Researcher: The target is the tail fiber assembly protein of Escherichia coli: MSDEVMAVYSQYPPKEKMLGTDKNGYPVWVDIPALSAKQLVAQAGQMQRELRTEAESEICWRQDAVDSGIASAEEINALAEWKKYRVLLMRVDISKAPDIEWPVKYE

The starting nanobody, numbered sequentially, is: QVQLAESGGGLVQPGGSLRLSCSASGGIFRLLDMGWYRQAPGKQRELVASIDNYYYSKTNYADSVKGRFTISRDNVEKRVYLEMNNLKPEDTAVYYCNARRPFSSYWGQGTQVTVSS

Co-folded model of the target and the binder:
């Protein structure tokens, strides 16, 4: 493999491409394969776990502020919204990926 | 808590190019919906471009910048970029990086872009 070929294929891949090989064994940019149904469900599961982790963190410190009697009005309102969000998040059926309605409030 | 820092602004001639960068720390970067807004003197802050979180990666652009600006994200380095090409005097503004989550919005301090002949 020439130094020029190595230099090209050592760079960032072009948008929406990944490194592959042609029928002669040389590097070539190829399209990223579509995810399988099982992979889409797994990705949705990872997303749900990360969203839950975030929500629990945001709830925890705001609940502490309320329990300590020092919460601002903004913190009290956000706590209620985060708690509702967490309930809706736990109800999401990830088996329907990629057709999932995530409980997003900022739209 | 999410903290954002912009860089890459400056003075450029009409037709020129700039690349803005925004670094993010705190939070879970993959979950952040990211965007670039701008505010010219005497005007309201307006959306320039947005990119959804890692899981969706959908982009959106203001009509005034379509075909000239490109937003992208680097989830490893936790950065968002705005590639600005064919710049015009009306693009002159302070550009702000924005990150959004449910019930929260985070802003950088802004970076000045000046397009002047």
């Amino acid at each position: 493999m020439s130094d020029e070929v190595m230099a090209v294929y050592s760079q960032y891949p072009p948008k929406e491409k990944m490194l592959g090989t042609d029928k002669n064994g040389y590097p070539v940019w190829v399209d990223i394969p579509a995810l399988s149904a099982k992979q889409l469900v797994a990705q949705a599961g990872q997303m749900q776990r990360e969203l839950r982790t975030e929500a629990e963190s945001e709830i925890c410190w705001r609940q502490d502020a309320v329990d300590s009697g020092i919460a601002s009005a903004e913190e009290i309102n956000a706590l209620a919204e985060w708690k509702k969000y967490r309930v809706l998040l736990m109800r999401v059926d990830i088996s329907k990926a990629p057709d999932i309605e995530w409980p997003v409030k900022y739209e | 808590q999410v903290q954002l820092a912009e860089s890459g602004g400056g003075l450029v001639q009409p037709g020129g190019s700039l690349r803005l960068s925004c670094s993010a720390s705190g939070g879970i970067f993959r979950l952040l919906d990211m965007g670039w807004y701008r505010q010219a003197p005497g005007k309201q802050r307006e959306l320039v471009a947005s990119i959804d979180n890692y899981y969706y990666s959908k982009t959106n652009y203001a009509d005034s910048v379509k075909g000239r600006f490109t937003i992208s994200r680097d989830n490893v380095e936790k950065r968002v970029y705005l590639e600005m090409n064919n710049l015009k005097p009306e693009d002159t503004a302070v550009y702000y990086c924005n990150a959004r989550r449910p019930f929260s919005s985070y802003w950088g301090q802004g970076t000045q872009v000046t397009v002047s002949s």

Modeller: All structures and binding changes here are computational predictions, not measurements.

Researcher: The binder's Arg101, in CDR3, packs against target Glu54 and forms a salt bridge with it. How does R101Y change binding?

Modeller: It erodes predicted binding, so the starting design remains the template. The variant has no reliable pose, but losing the positive charge beside Glu54 is a likely cost.

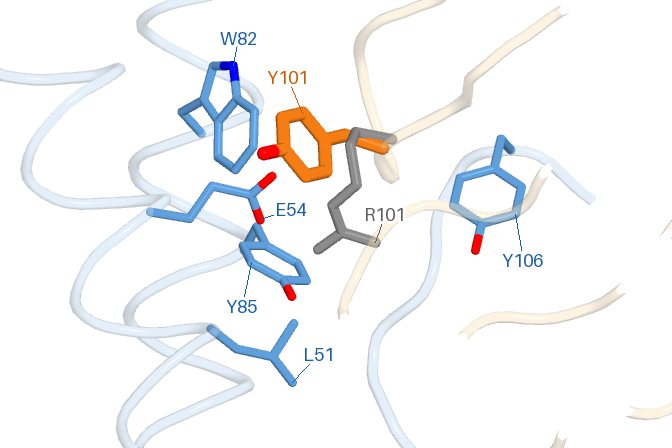
R101Y, overlaid on the earlier pose near target Glu54 and Tyr85, with the old side chain gray, the new one orange and target residues blue. Here and below, any dashes link polar atoms that lie close in one sampled model; a bond that most other predictions lack is treated as absent in the text.

Researcher: In CDR1, Arg30 makes a salt bridge with target Glu50. Could R30S give a tighter hold?

Modeller: Yes, the predicted hold is tighter, and this becomes the template. Ser30 hydrogen-bonds to Glu50, while the binder's Arg100 loses its contact with target Tyr106. A small hydroxyl may satisfy Glu50 without the cost of pinning down a long, flexible chain.

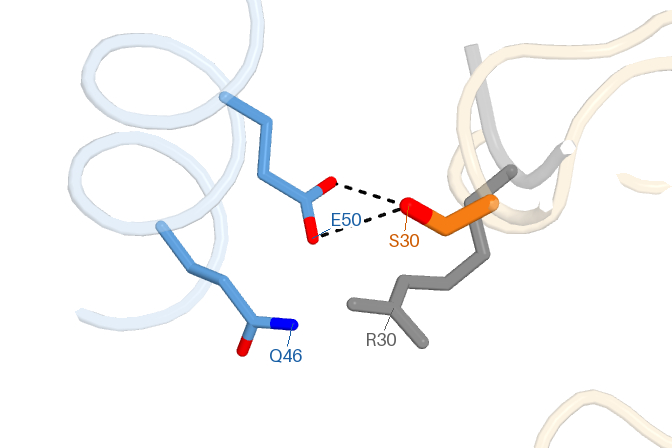
R30S beside target Gln46 and Glu50.

Researcher: Next door, Leu31 rests on target Glu50, Leu51 and Glu54. Would L31I help or hurt?

Modeller: It helps greatly in the model, and the replacement is kept. Ile31 touches the same residues, while the binder's Tyr56 adds packing on target Trp102 and its Phe103 reaches target Tyr85. Isoleucine branches nearer the backbone, which may fit this helix better and settle the other loops.

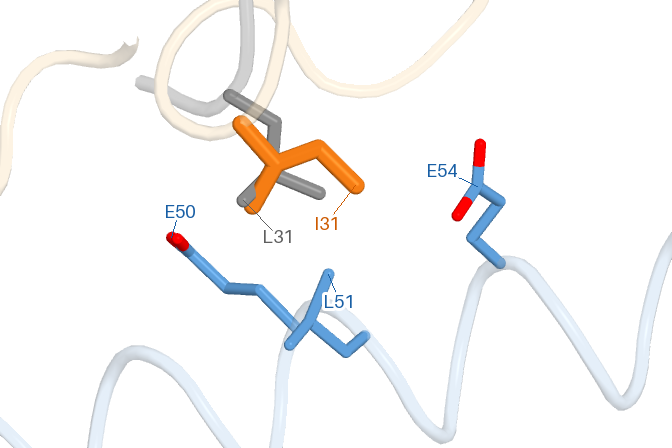
L31I with target Glu50, Leu51 and Glu54.

Researcher: Ile28, also in CDR1, lies against target Glu50, Thr53 and Glu54. What does I28T do?

Modeller: It sharply erodes predicted binding and is dropped. Thr28 only grazes Glu50, and the binder shifts position. Threonine keeps the branching but is smaller and more polar, so it probably covers the helix less well.

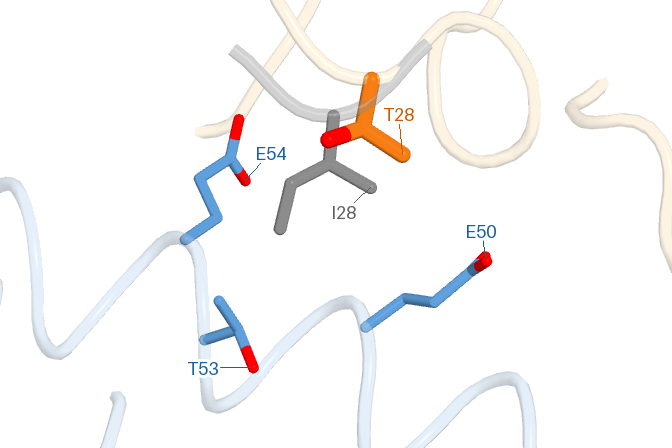
I28T with target Glu50, Thr53 and Glu54.

Researcher: Ile31 now covers target Glu50, Leu51 and Glu54. Could I31V tighten the hold?

Modeller: No, the modelled hold is looser, so Ile31 stays. Valine still meets Glu50 and Leu51 but no longer Glu54. Taken with the leucine result, this suggests the site prefers both early branching and isoleucine's extra carbon.

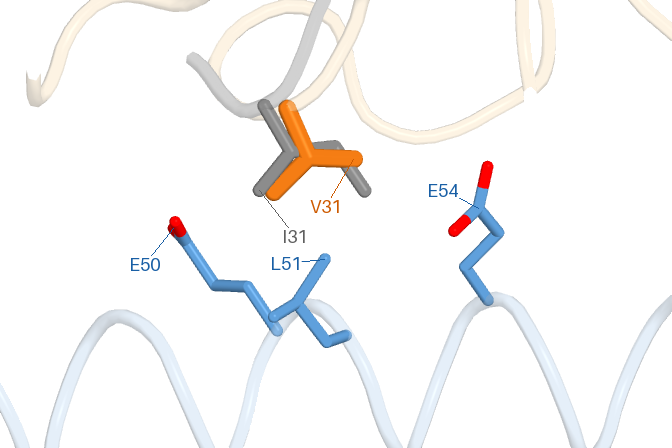
I31V with target Glu50, Leu51 and Glu54.

Researcher: In CDR2, Tyr55 packs along target Gln43, Gln46, Met47 and Glu50, hydrogen-bonding to Gln46 and Glu50. Would Y55L help or hurt?

Modeller: It hurts badly in the prediction, so the tyrosine stays. The model cannot place this variant with confidence. Leucine has neither the broad ring nor the hydroxyl, and either loss could matter.

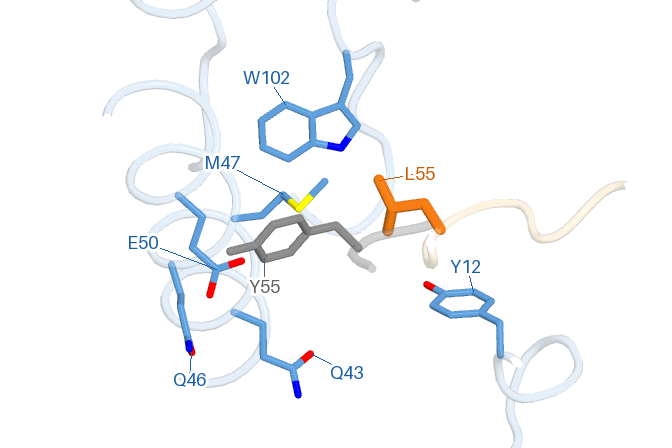
Y55L near target Gln43, Gln46, Met47 and Glu50.

Researcher: Phe103, in CDR3, sits against target Glu81, Trp82 and Tyr85. How does F103R affect binding?

Modeller: Predicted binding falls steeply, and the template is unchanged. No dependable pose emerges. Although Glu81 offers an opposite charge, the patch of Trp82 and Tyr85 seems better suited to a nonpolar ring.

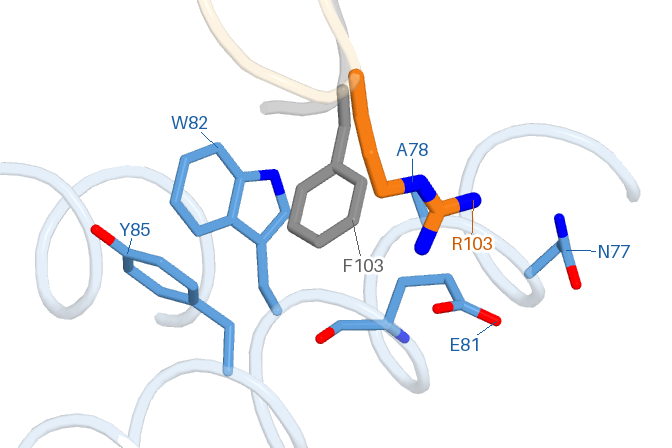
F103R, overlaid on the earlier pose near target Glu81, Trp82 and Tyr85.

Researcher: Back to Ile28, which rests on target Glu50, Thr53 and Glu54. Could I28K give a firmer grip?

Modeller: No, the expected grip is much looser, and lysine is set aside. Its pose is uncertain. Glutamates have nonpolar stems as well as charged tips, and isoleucine may be exploiting those stems in a way a flexible, charged chain cannot.

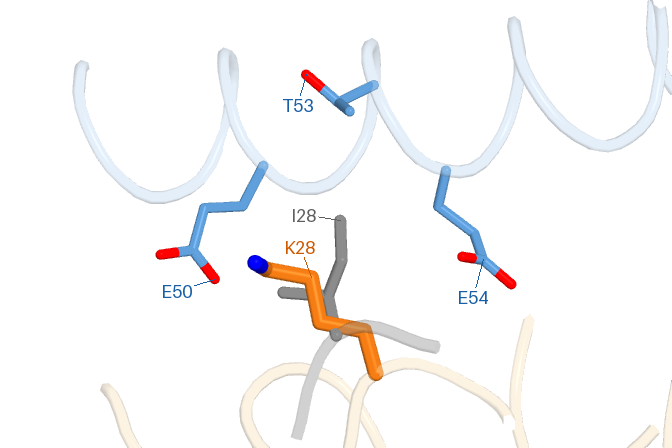
I28K with target Glu50, Thr53 and Glu54.

Researcher: Asp52, in CDR2, just brushes target Glu107. Would D52G help or hurt?

Modeller: It helps, by the prediction, and joins the template. Gly52 makes no lasting contact itself, but the binder's Tyr56 now packs on Glu107 and its Lys58 forms a salt bridge there. Removing a negative charge probably relieves repulsion and lets Glu107 approach these neighbors.

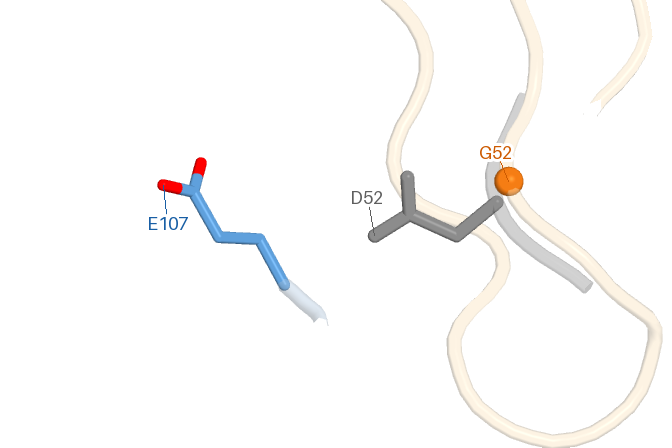
D52G near target Glu107.

Researcher: What does F103L do to binding, given Phe103's packing on target Glu81, Trp82 and Tyr85?

Modeller: It greatly weakens computed binding and is discarded. Leu103 keeps Glu81 and Trp82 but misses Tyr85. The pose moves, with binder Tyr56 coming off target Tyr106 and Glu107, and binder Lys58 no longer packing on Glu107. Being hydrophobic is apparently not enough without the ring's reach.

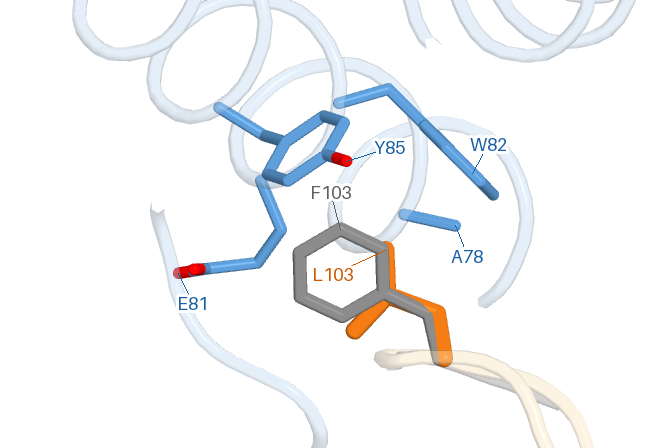
F103L with target Glu81, Trp82 and Tyr85.

Researcher: In this template, Arg101 has its packing and salt bridge with target Glu54, plus a hydrogen bond to target Tyr85. Could R101M hold more tightly?

Modeller: No, the predicted hold is far looser, so arginine stays. The variant finds no trustworthy pose. Methionine mimics arginine's long stem but, like tyrosine, cannot form the salt bridge, which points to the charged tip as important.

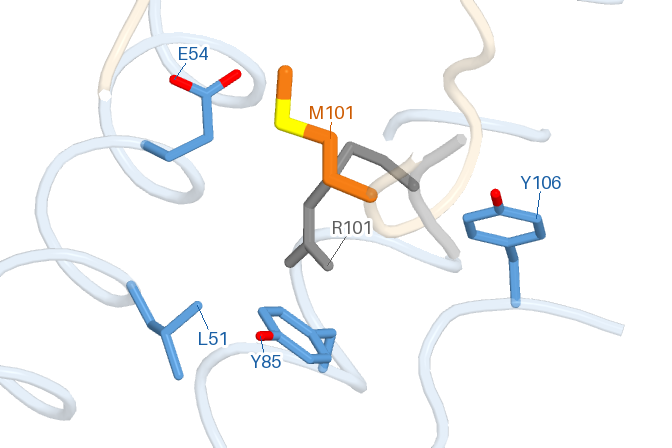
R101M near target Glu54 and Tyr85.

Researcher: Would I28R help or hurt, in place of isoleucine's packing on target Glu50, Thr53 and Glu54?

Modeller: It hurts severely in the model and is not kept. Arg28 does form a salt bridge with Glu50 and packs on Thr53, but the Glu54 contact is gone. The new charge pair seems a poor trade for compact nonpolar packing.

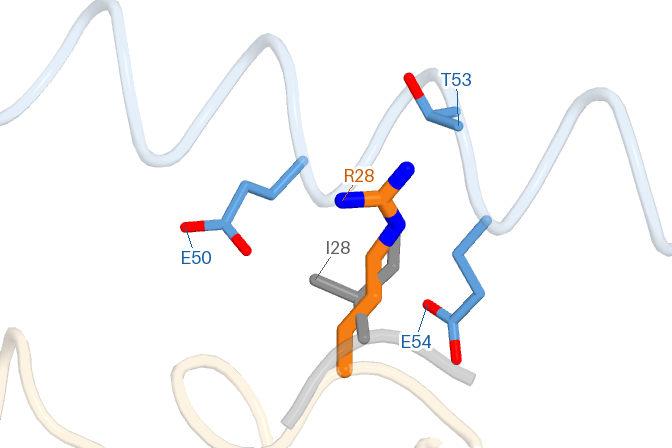
I28R with target Glu50, Thr53 and Glu54.

Researcher: Ser30 hydrogen-bonds to target Glu50. How does S30D change binding?

Modeller: It strongly erodes predicted binding, and serine remains. There is no reliable pose to inspect, but aspartate would put a negative charge beside Glu50, so repulsion is the likely cause.

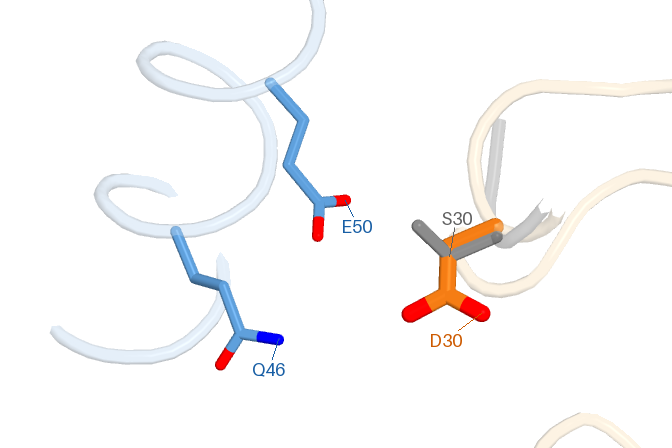
S30D, overlaid on the earlier pose near target Gln46 and Glu50.

Researcher: Ile28 still lies on target Glu50, Thr53 and Glu54. Could I28T tighten the hold now that the template carries Gly52?

Modeller: No, the modelled hold is again much looser, and Ile28 stays. This time Thr28 packs on Glu50 and Glu54 and hydrogen-bonds to Glu54, including through the backbone. The binder shifts, bringing its Ile31, Asp33 and Asn53 to target Tyr106, while its Tyr56 loses packing on Tyr106 and Glu107, and its Lys58 on Glu107. The added hydrogen bonds apparently do not repay the lost packing.

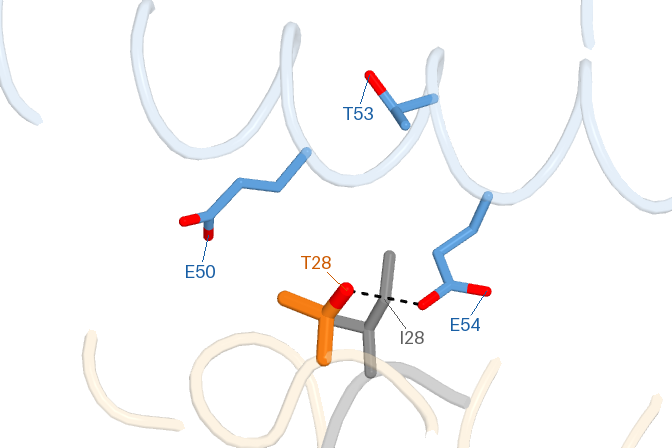
I28T in the Gly52 template, with target Glu50, Thr53 and Glu54.

Researcher: The binder's Asn53, in CDR2, makes only glancing contact with target Met47 and Tyr106. Would N53T help or hurt?

Modeller: It hurts predicted binding, so asparagine is retained. The new threonine packs on Tyr106, so the contacts do not explain the decline.

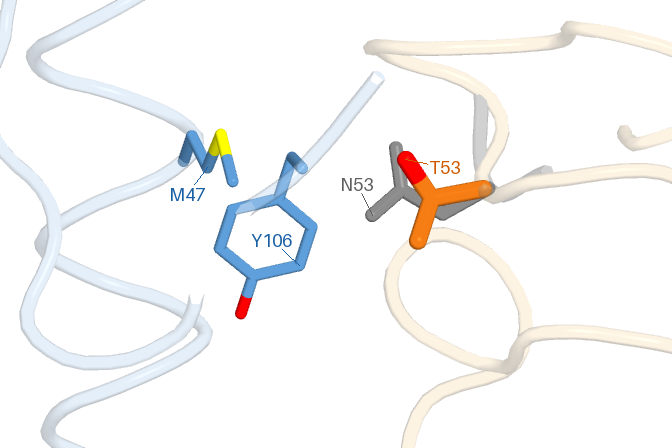
N53T with target Met47 and Tyr106.

Researcher: Asp33, in CDR1, has no persistent contact with the target in this template. What does D33T do?

Modeller: It lowers computed binding and is dropped. Thr33 only skims target Tyr106, and the binder's Tyr56 and Lys58 stop packing on target Glu107. Asp33 may help indirectly by keeping those neighbors in position.

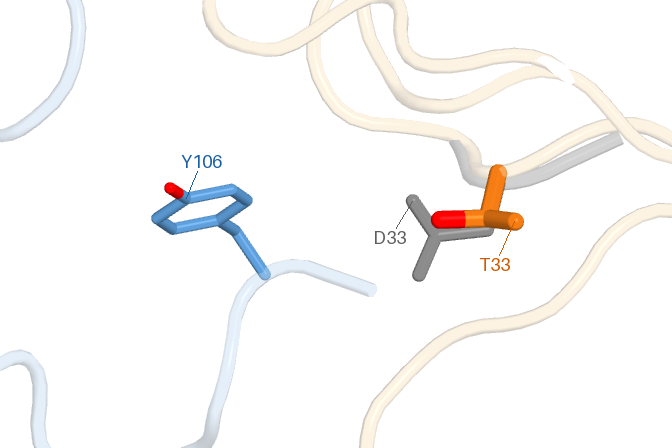
D33T near target Tyr106.

Researcher: Could F103H give a tighter hold where Phe103 meets target Glu81, Trp82 and Tyr85?

Modeller: No, a far looser one is predicted, and phenylalanine stays. His103 keeps no stable contact, and the pose changes. Binder Thr59 meets target Lys15, while Tyr56 and Lys58 lose the same packing as with F103L. Histidine's ring is probably too small and polar for this patch.

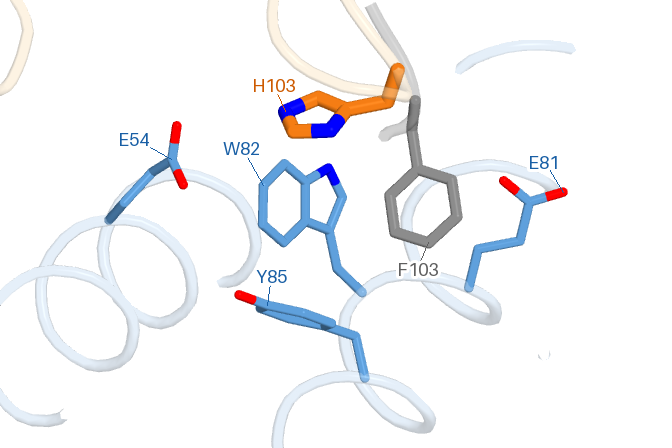
F103H with target Glu81, Trp82 and Tyr85.

Researcher: Tyr56, in CDR2, packs on target Met47, Trp102, Tyr106 and Glu107, and hydrogen-bonds to Trp102. Would Y56I help or hurt?

Modeller: It hurts predicted binding greatly and is not adopted. Ile56 only brushes Met47, and the binder moves, its Pro102 gaining contact with target Trp82. Isoleucine likely cannot span the gap between the Met47 helix and the Trp102 loop, and it has no hydroxyl to offer.

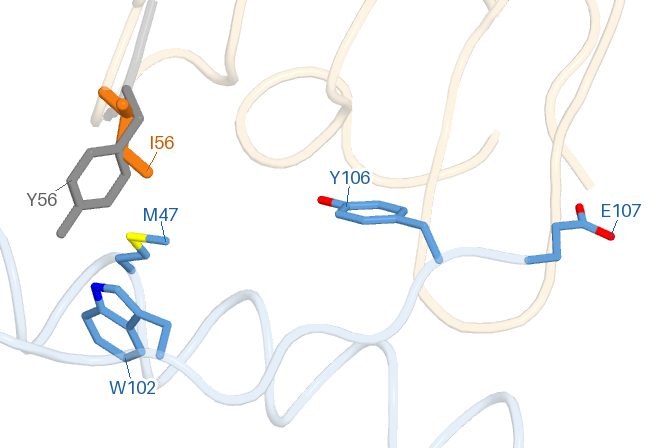
Y56I with target Met47, Trp102, Tyr106 and Glu107.

Researcher: Which design comes out best across these steps?

Modeller: The one carrying R30S, L31I and D52G. It is predicted to bind far better than the starting design, with a confidently modelled interface: QVQLAESGGGLVQPGGSLRLSCSASGGIFSILDMGWYRQAPGKQRELVASIGNYYYSKTNYADSVKGRFTISRDNVEKRVYLEMNNLKPEDTAVYYCNARRPFSSYWGQGTQVTVSS

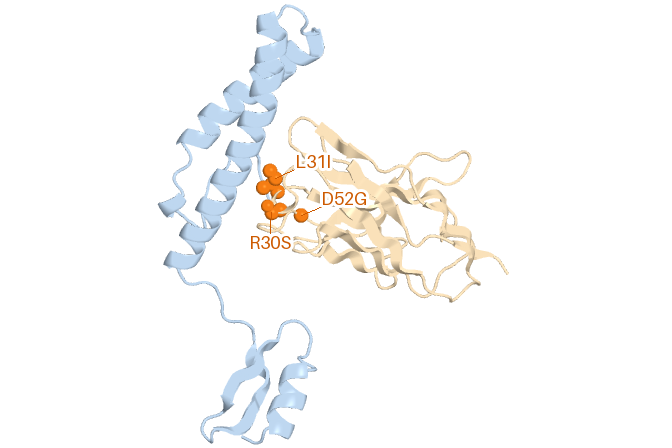
The final complex, with the target pale blue, the binder pale orange and the side chains changed from the start as orange spheres.

Researcher: What does this target want from a binder?

Modeller: The predictions favor isoleucine at binder positions 28 and 31, lying on the target helix around Glu50 and Glu54, with a small, neutral serine at 30. They favor large aromatic rings elsewhere: Tyr55 along that helix, Tyr56 linking target Met47 to the Trp102 loop, and Phe103 against target Trp82 and Tyr85.

Positive charge is favored at particular places, with binder Arg101 pairing with Glu54 and Lys58 with Glu107, the latter aided by glycine at 52. The predictions argue against acidic side chains at 30 or 52, smaller or charged substitutes for the isoleucines and rings, and threonine at 33 or 53. Acidic as this surface is, a new salt bridge or hydrogen bond does not appear to make up for lost packing.